# Mutational analysis of a minibinder against a Kocuria flava enzyme

The target is a mycothiol-dependent enzyme of the maleylpyruvate isomerase family from *Kocuria flava*.

Target sequence: MPWIGPPLGAAMMASARIMEIFAHGQDVRDALGLPPAASPRLRHVAHLAVAARDYAFAQRRMDPPTEPFRVELTHKDETWTWGPADAAQRVHGAALDFALLATRRRHRQDCAVSAEGPDADAWLDVVQAYAGPPGPGREPGSAIR

Starting binder sequence: MLSKEEVREIVKEIIEEAKEIAKEYGVEFSITYFAYKYDDEPVVLAKLSLKKNGKTTYLYFPR

The predicted pose of the binder on its target:
Amino acid sequence: MPWIGPPLGAAMMASARIMEIFAHGQDVRDALGLPPAASPRLRHVAHLAVAARDYAFAQRRMDPPTEPFRVELTHKDETWTWGPADAAQRVHGAALDFALLATRRRHRQDCAVSAEGPDADAWLDVVQAYAGPPGPGREPGSAIR
Amino acid sequence: MLSKEEVREIVKEIIEEAKEIAKEYGVEFSITYFAYKYDDEPVVLAKLSLKKNGKTTYLYFPR
């Protein structure tokens, strides 16, 4: 069962609002040929995507990993982290790029995000910060149109 | 499990974000709402018009 099926708590609902505004704001930017914009609010988008890891695997009928990942995302001079520091599998990169990937506004090949470990690598192909079925995503090299 | 009010607030915030982007880049912004009944339920669709240098781009928000 997707975690989105049951009622969300107030904090998760607030994060969902931030994610929707970011994703649709990016649709406007893409239509106008404008660059993505980073902000501290992207931490909430990333948090949704991390919290929904197993849901993302389930949406593709894949078994979720049994162990947590370490996720490290940079925003300006800060690094935002999730998961155990000693986790065997890891994801790291730019927070903006991860948020664009997790909202399906960019293809993985156009994002400065890397994985260490086979499950973390697979996760970058399926990560989503939204509830619902997987979308087709952006085609590679579509970031500027 | 989003309430009707919560959905309305999110759509309002998305429109405000679009206005701010348009303002930042000197893009003429307007919006048209279409309301119709489908299966006895009101349905609202937003059409955003973004105009700059004689070129108009349209975006639609599905519900």

All structures and effects on binding described here are computed predictions, and none has been tested by experiment.

## M1H/Y25Q/F61I

In the starting binder, M1 grazes target G5, P6 and P7, Y25 on the helix rests against target L34, and F61 on the third strand meets target H24. Mutating all three gives a predicted loss. The variant cannot be placed reliably on the target, possibly because two aromatic contacts are removed at once.

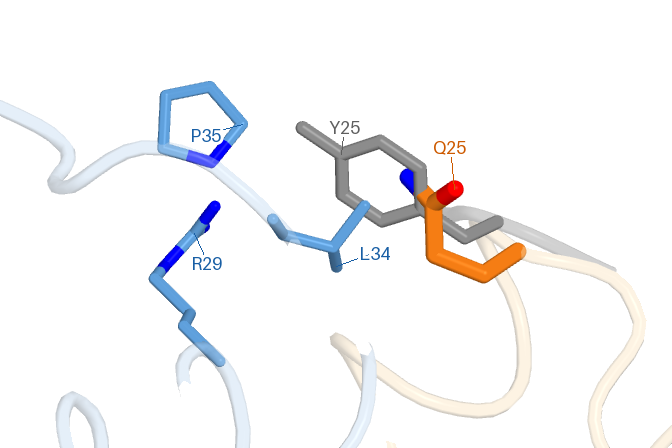
Binder Y25Q near target R29, L34 and P35, with the old side chain gray, the new one orange and target residues blue. Each close-up shows one of several predicted models, with close polar atoms joined by dashes; only those that persist from model to model count as bonds in the text.

## M1Q/L2F/D40G

These mutations fall in binder loops, where M1 lies at the interface edge, L2 contacts target M13 and D40 has no stable partner. The result is a predicted gain, and the variant becomes the parent sequence. F2 covers target M13, A16 and R17, although binder I14 loses target E20. Because Q1 only brushes the target and G40 stays clear, the larger ring is the likeliest contributor.

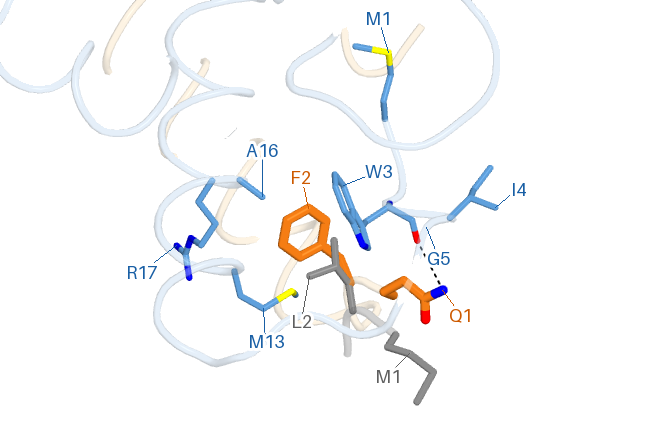
Binder L2F and M1Q with target residues including W3, M13, A16 and R17.

## E13R

On the binder helix, E13 forms a salt bridge with target R17 and touches target I21. Reversing its charge produces a predicted loss. R13 keeps the nonpolar contact but not the bridge, and binder F2 also loses target R17, which suggests that this arginine favors an acidic neighbor over a basic one.

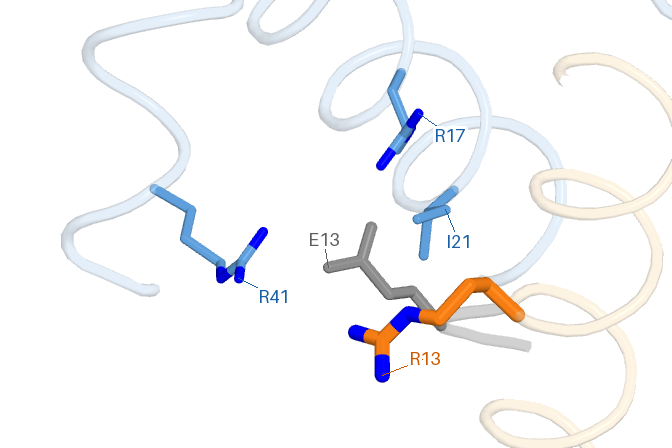
Binder E13R with target R17, I21 and R41.

## Q1M/I10R/R63F

Binder Q1 skims target M13, helical I10 lies against target R17, and terminal R63 pairs with target D27. This variant shows a predicted loss. The binder shifts, and neither M1 nor F63 holds a contact. R10 bridges to target E20 but sits near the positive R17, so repulsion and the missing D27 pair may outweigh the new bridge.

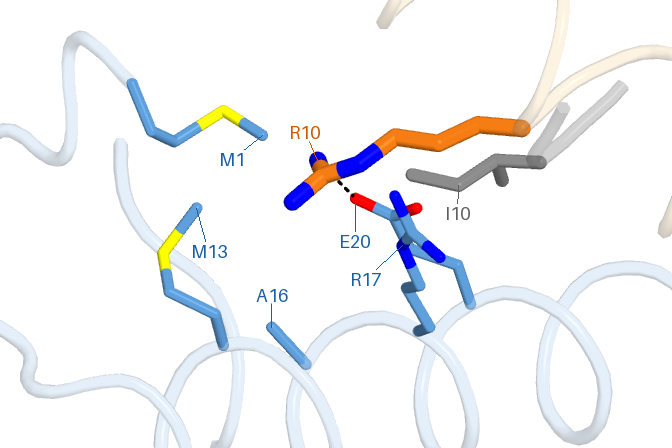
Binder I10R with target M1, M13, A16, R17 and E20.

## L50F

L50, on the binder's second strand, contacts target L32. Phenylalanine here brings a large predicted gain and is carried forward. F50 reaches both V28 and L32 of the target, while binder V27 gives up its L32 contact. The ring probably covers this hydrophobic face of the target helix more fully than leucine does.

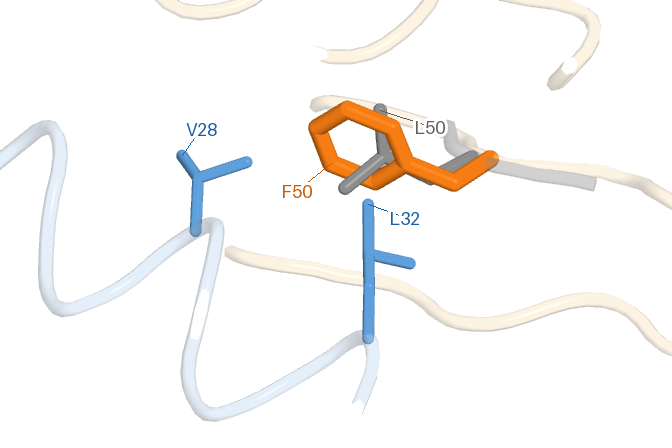
Binder L50F with target V28 and L32.

## E6D/E41H/L48F

E6 on the binder helix lightly touches target M13, while E41 and L48 on the second strand make no lasting contact. A predicted gain follows, and all three mutations enter the parent sequence. F48 now meets target V28, D6 grazes target R17, and binder L59 picks up target D27. A wider aromatic patch beside F50 is a plausible cause, though no variant isolates it.

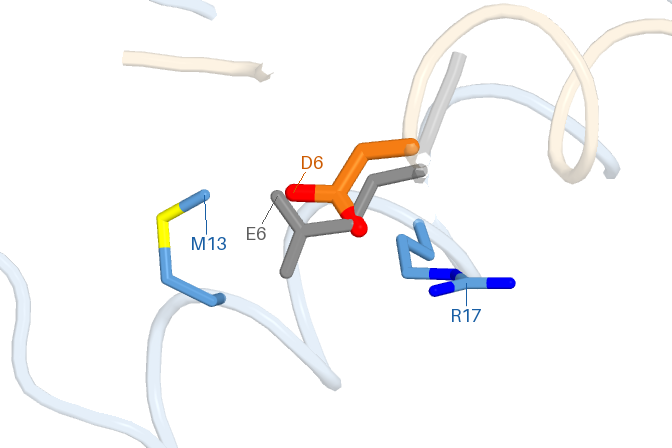
Binder E6D with target M13 and R17.

## E17Q/F50W/R63K

In the parent sequence, helical E17 contacts target I21, F50 covers target V28 and L32, and R63 bridges to target D27. Together these chemically conservative mutations cause a large predicted loss. W50 retains both partners, but K63 disengages, Q17 makes only glancing contacts, and binder I14 and I21 each lose some packing. The missing bridge or the bulk of tryptophan could be responsible.

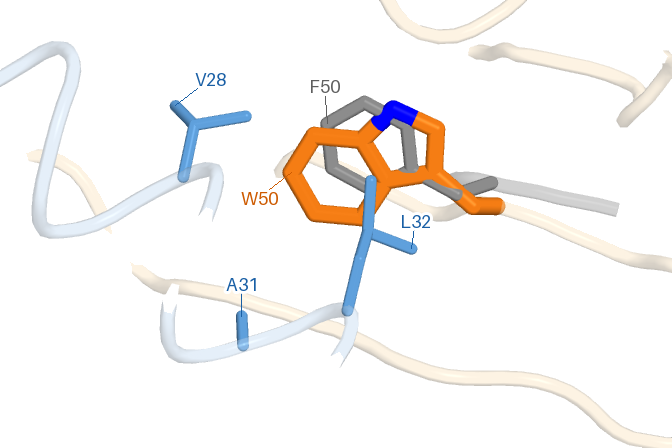
Binder F50W with target V28, A31 and L32.

## Y25L

Y25 sits at the end of the binder helix, against target L34. With leucine in its place, the predicted loss is large, and no dependable binding arrangement emerges. Hydrophobicity alone therefore seems insufficient here, and the reach, flat ring or hydroxyl of tyrosine may matter.

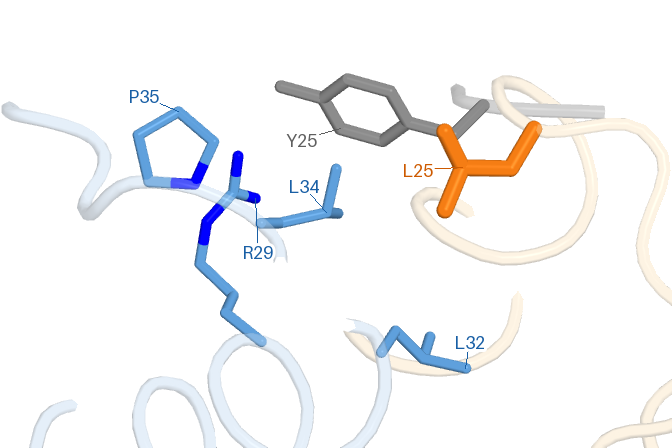
Binder Y25L with target R29, L32, L34 and P35.

## Q1W/E17F/I21E

Binder Q1 brushes target W3 and M13, binder E17 touches target I21, and the binder's own I21 nestles against target G25, V28 and R29. The combination yields a predicted loss. W1 spreads over target W3, L8, M13, A16 and A131, and F17 takes over the patch that E21 vacates, while binder F50 loses target V28. These added contacts apparently do not offset replacing a well-packed isoleucine with a charged residue.

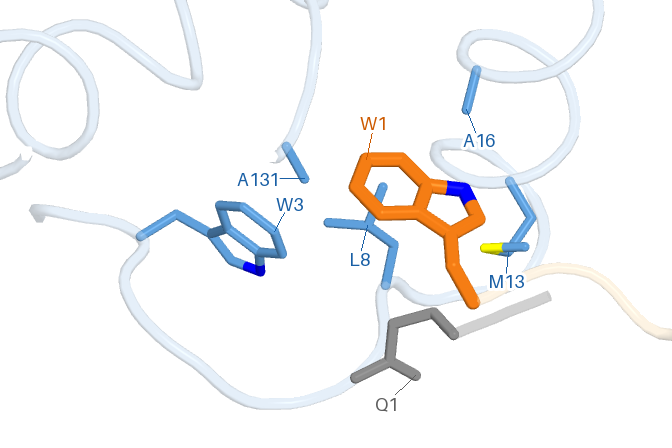
Binder Q1W with target W3, L8, M13, A16 and A131.

## I21T/E24Q/F61S

Binder I21 occupies the patch around target V28, nearby E24 grazes target R29, and F61 lies against target H24. This variant suffers a large predicted loss. Its position on the target is uncertain, but exchanging two hydrophobic side chains for smaller polar ones probably removes important buried surface.

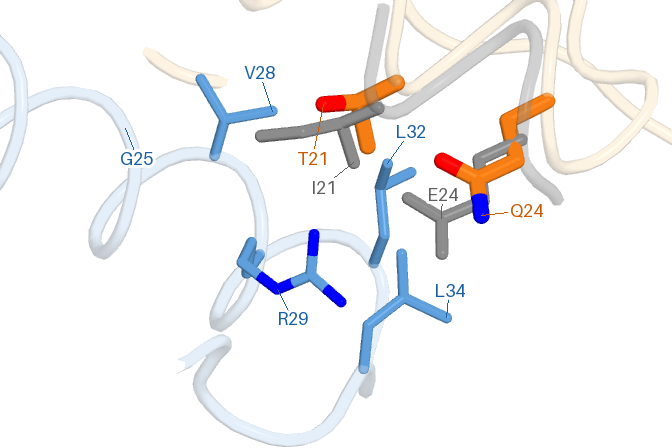
Binder I21T and E24Q with target G25, V28, R29, L32 and L34.

## E9G/F50L/T57I

On the binder, helical E9 just reaches target R17, F50 contacts target V28 and L32, and T57 on the third strand meets target A31. The outcome is a predicted loss. All three positions keep their partners, so the contacts do not explain it. Leucine may fill the site less well, consistent with the earlier L50F result, and glycine may destabilize the helix.

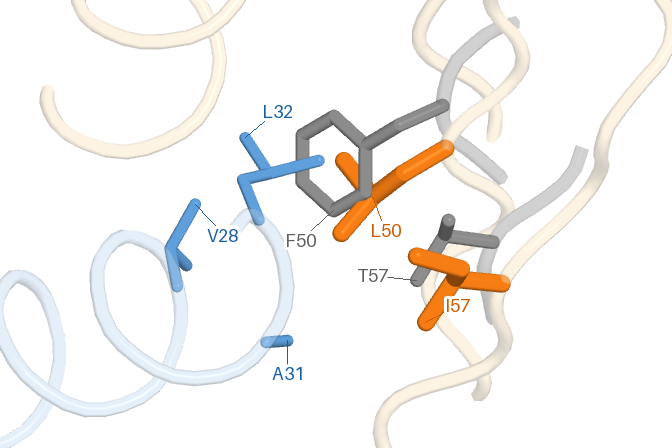
Binder F50L and T57I with target V28, A31 and L32.

## K19R/V27M/A46I

Binder K19 in the helix, V27 in the following loop and A46 in the second strand all lack persistent target contacts. Mutating them gives a predicted gain, making this the new parent sequence. M27 reaches target L32, and binder T57 moves from target A31 to L32. The longer methionine probably helps enclose that leucine, although R19 and I46, still off the interface, could contribute indirectly.

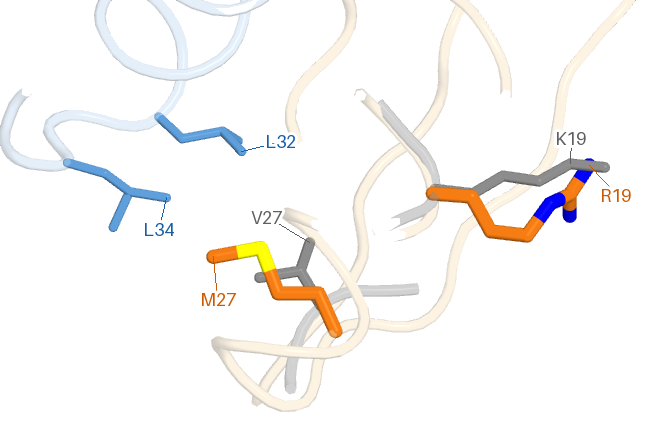
Binder V27M and K19R with target L32 and L34.

## I21L/T57I/R63I

Binder I21 contacts target G25, V28 and R29, T57 touches target L32, and R63 pairs with target D27. A large predicted loss results, and the complex cannot be modeled with confidence. The altered branching at position 21 and the removal of the terminal salt bridge are both possible causes.

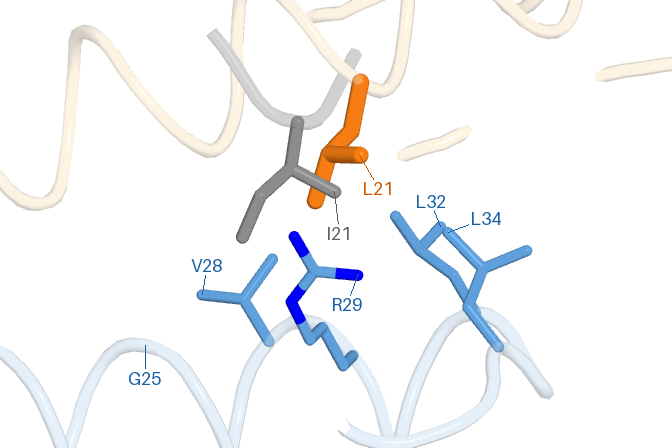
Binder I21L with target G25, V28, R29, L32 and L34.

## Q1S

The binder's first residue, Q1, makes only marginal contact with target M13. Serine leaves predicted binding essentially unchanged, and the parent sequence keeps glutamine. S1 is similarly loose against target W3 and M13, suggesting that neither polar side chain contributes much.

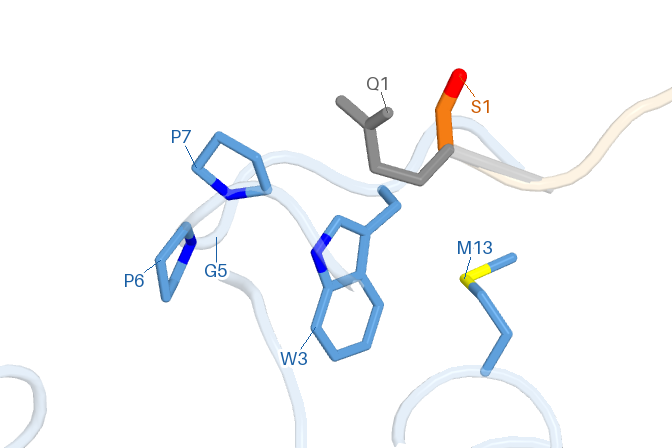
Binder Q1S with target W3, G5, P6, P7 and M13.

## Y25Q/F61I/P62K

Binder Y25 and F61 contact target L34 and H24, respectively, while P62 in the terminal loop has no regular partner. The three mutations amount to a predicted loss. Q25 and I61 keep the same neighbors, but the binder shifts: its R63 gains a bridge to target E20, while its helix loses the bridge to target R29 and some packing at target I21 and G25. The two rings may help hold the binder in register.

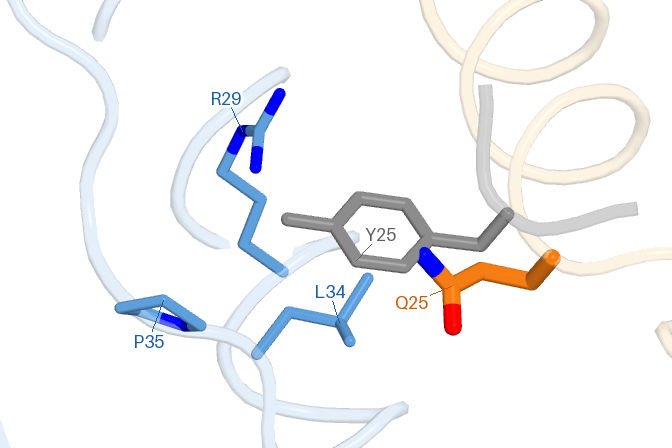
Binder Y25Q with target R29, L34 and P35.

## E24D

In the current parent sequence, helical E24 forms a salt bridge with target R29. Shortening it to aspartate is predicted to be neutral, and the mutation is not retained. D24 no longer engages the target, so this bridge appears dispensable, perhaps because water competes for both charges.

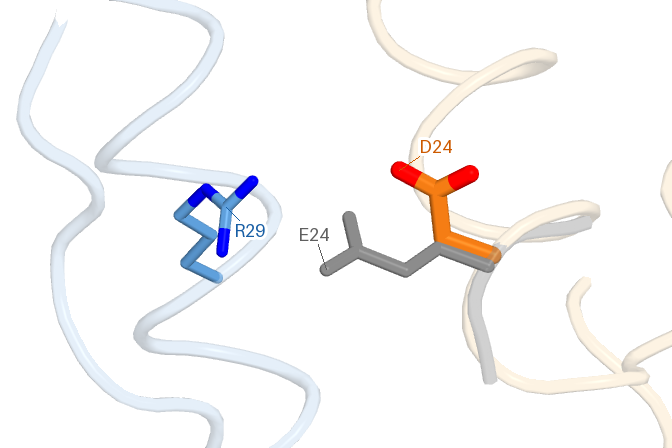
Binder E24D with target R29.

## D6H

D6, early in the binder helix, now bridges to target R17. Histidine produces no appreciable change in predicted binding, and aspartate stays. H6 only skims target M13 and R17. The lost bridge may matter little because binder E13 also pairs with that arginine.

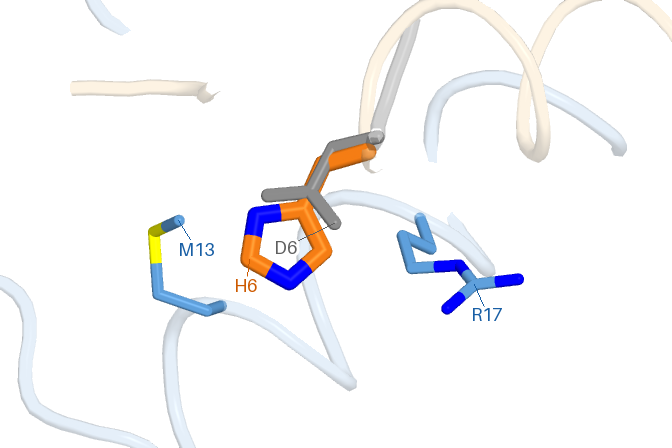
Binder D6H with target M13 and R17.

## I21L

This variant changes only binder I21, which sits against target G25, V28 and R29. Although the two side chains are isomers, the predicted loss is large. L21 keeps target R29 but trades G25 and V28 for L34, and binder E17, E24 and L59 also lose contacts. The shape of isoleucine probably suits the shallow surface at the target glycine, and this mutation could account for much of the I21L/T57I/R63I result.

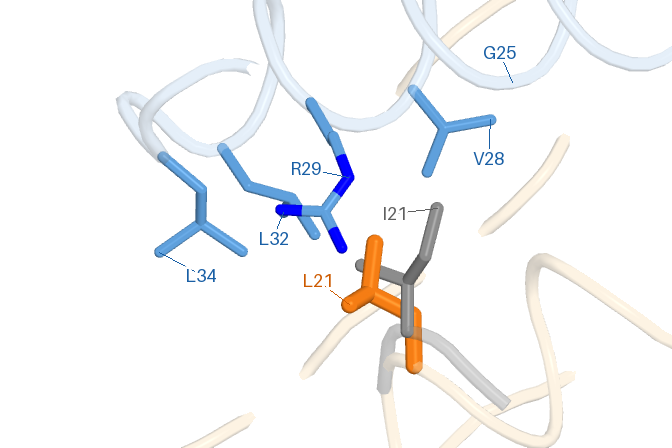
Binder I21L with target G25, V28, R29, L32 and L34.

## E13Q/T57I/R63I

Binder E13 and R63 form salt bridges with target R17 and D27, respectively, and T57 contacts target L32. Replacing all three leads to a large predicted loss. No reliable orientation is found for this variant. Neutralizing both charge pairs is a reasonable explanation, though an effect of T57I cannot be excluded.

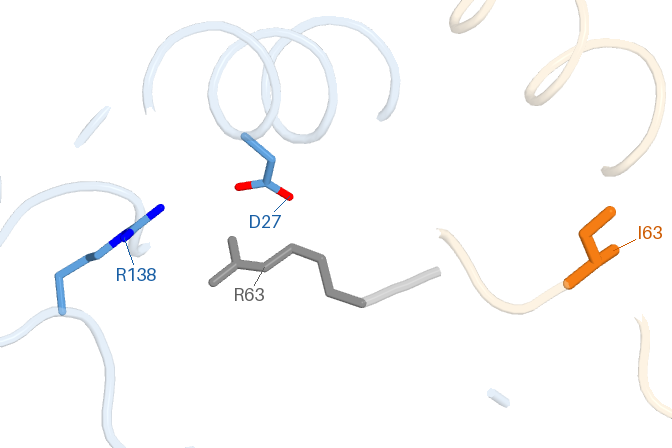
Binder R63I with target D27 and R138, with the variant superimposed on the pose of the parent sequence.

## Final design and target preferences

The best design is the K19R/V27M/A46I variant, which shows a large predicted gain over the starting binder and a confidently modeled interface. In full, it carries M1Q/L2F/E6D/K19R/V27M/D40G/E41H/A46I/L48F/L50F.

Final binder sequence: QFSKEDVREIVKEIIEEAREIAKEYGMEFSITYFAYKYDGHPVVLIKFSFKKNGKTTYLYFPR

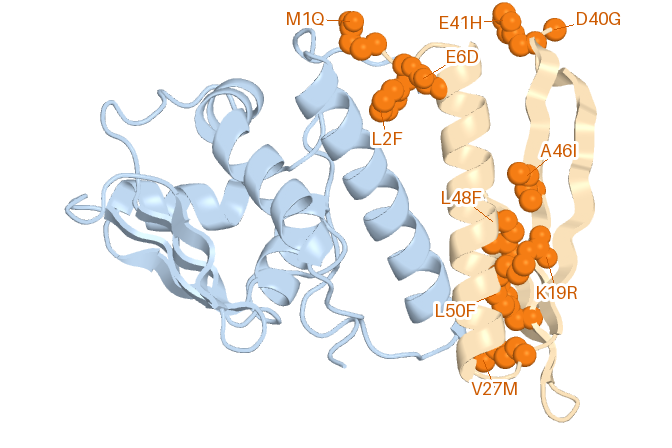
The final complex, with the target pale blue, the binder pale orange and side chains that differ from the start as orange spheres.

The predictions favor close hydrophobic coverage of target V28, L32 and L34, with particular side-chain shapes. Single mutations support phenylalanine at binder position 50, isoleucine at 21 and tyrosine at 25, and leucine is much poorer at each. Combined mutations suggest that binder F48 and M27 usefully extend this patch, with F2 against target M13, A16 and R17, and F61 against target H24.

Among charged positions, the models favor glutamate at binder position 13, opposite target R17, and less directly arginine at 63, opposite target D27. The bridges made by binder D6 and E24 appear individually expendable, and position 1 accepts either glutamine or serine.

The predictions argue against positive charge near target R17, polar replacements for binder I21, and removal of the rings at binder positions 25 and 61. Tryptophan at binder position 50 is also suspect, although it appears only alongside other mutations. Extra contacts at the edge of the interface do not seem to compensate for a poorer fit at its center.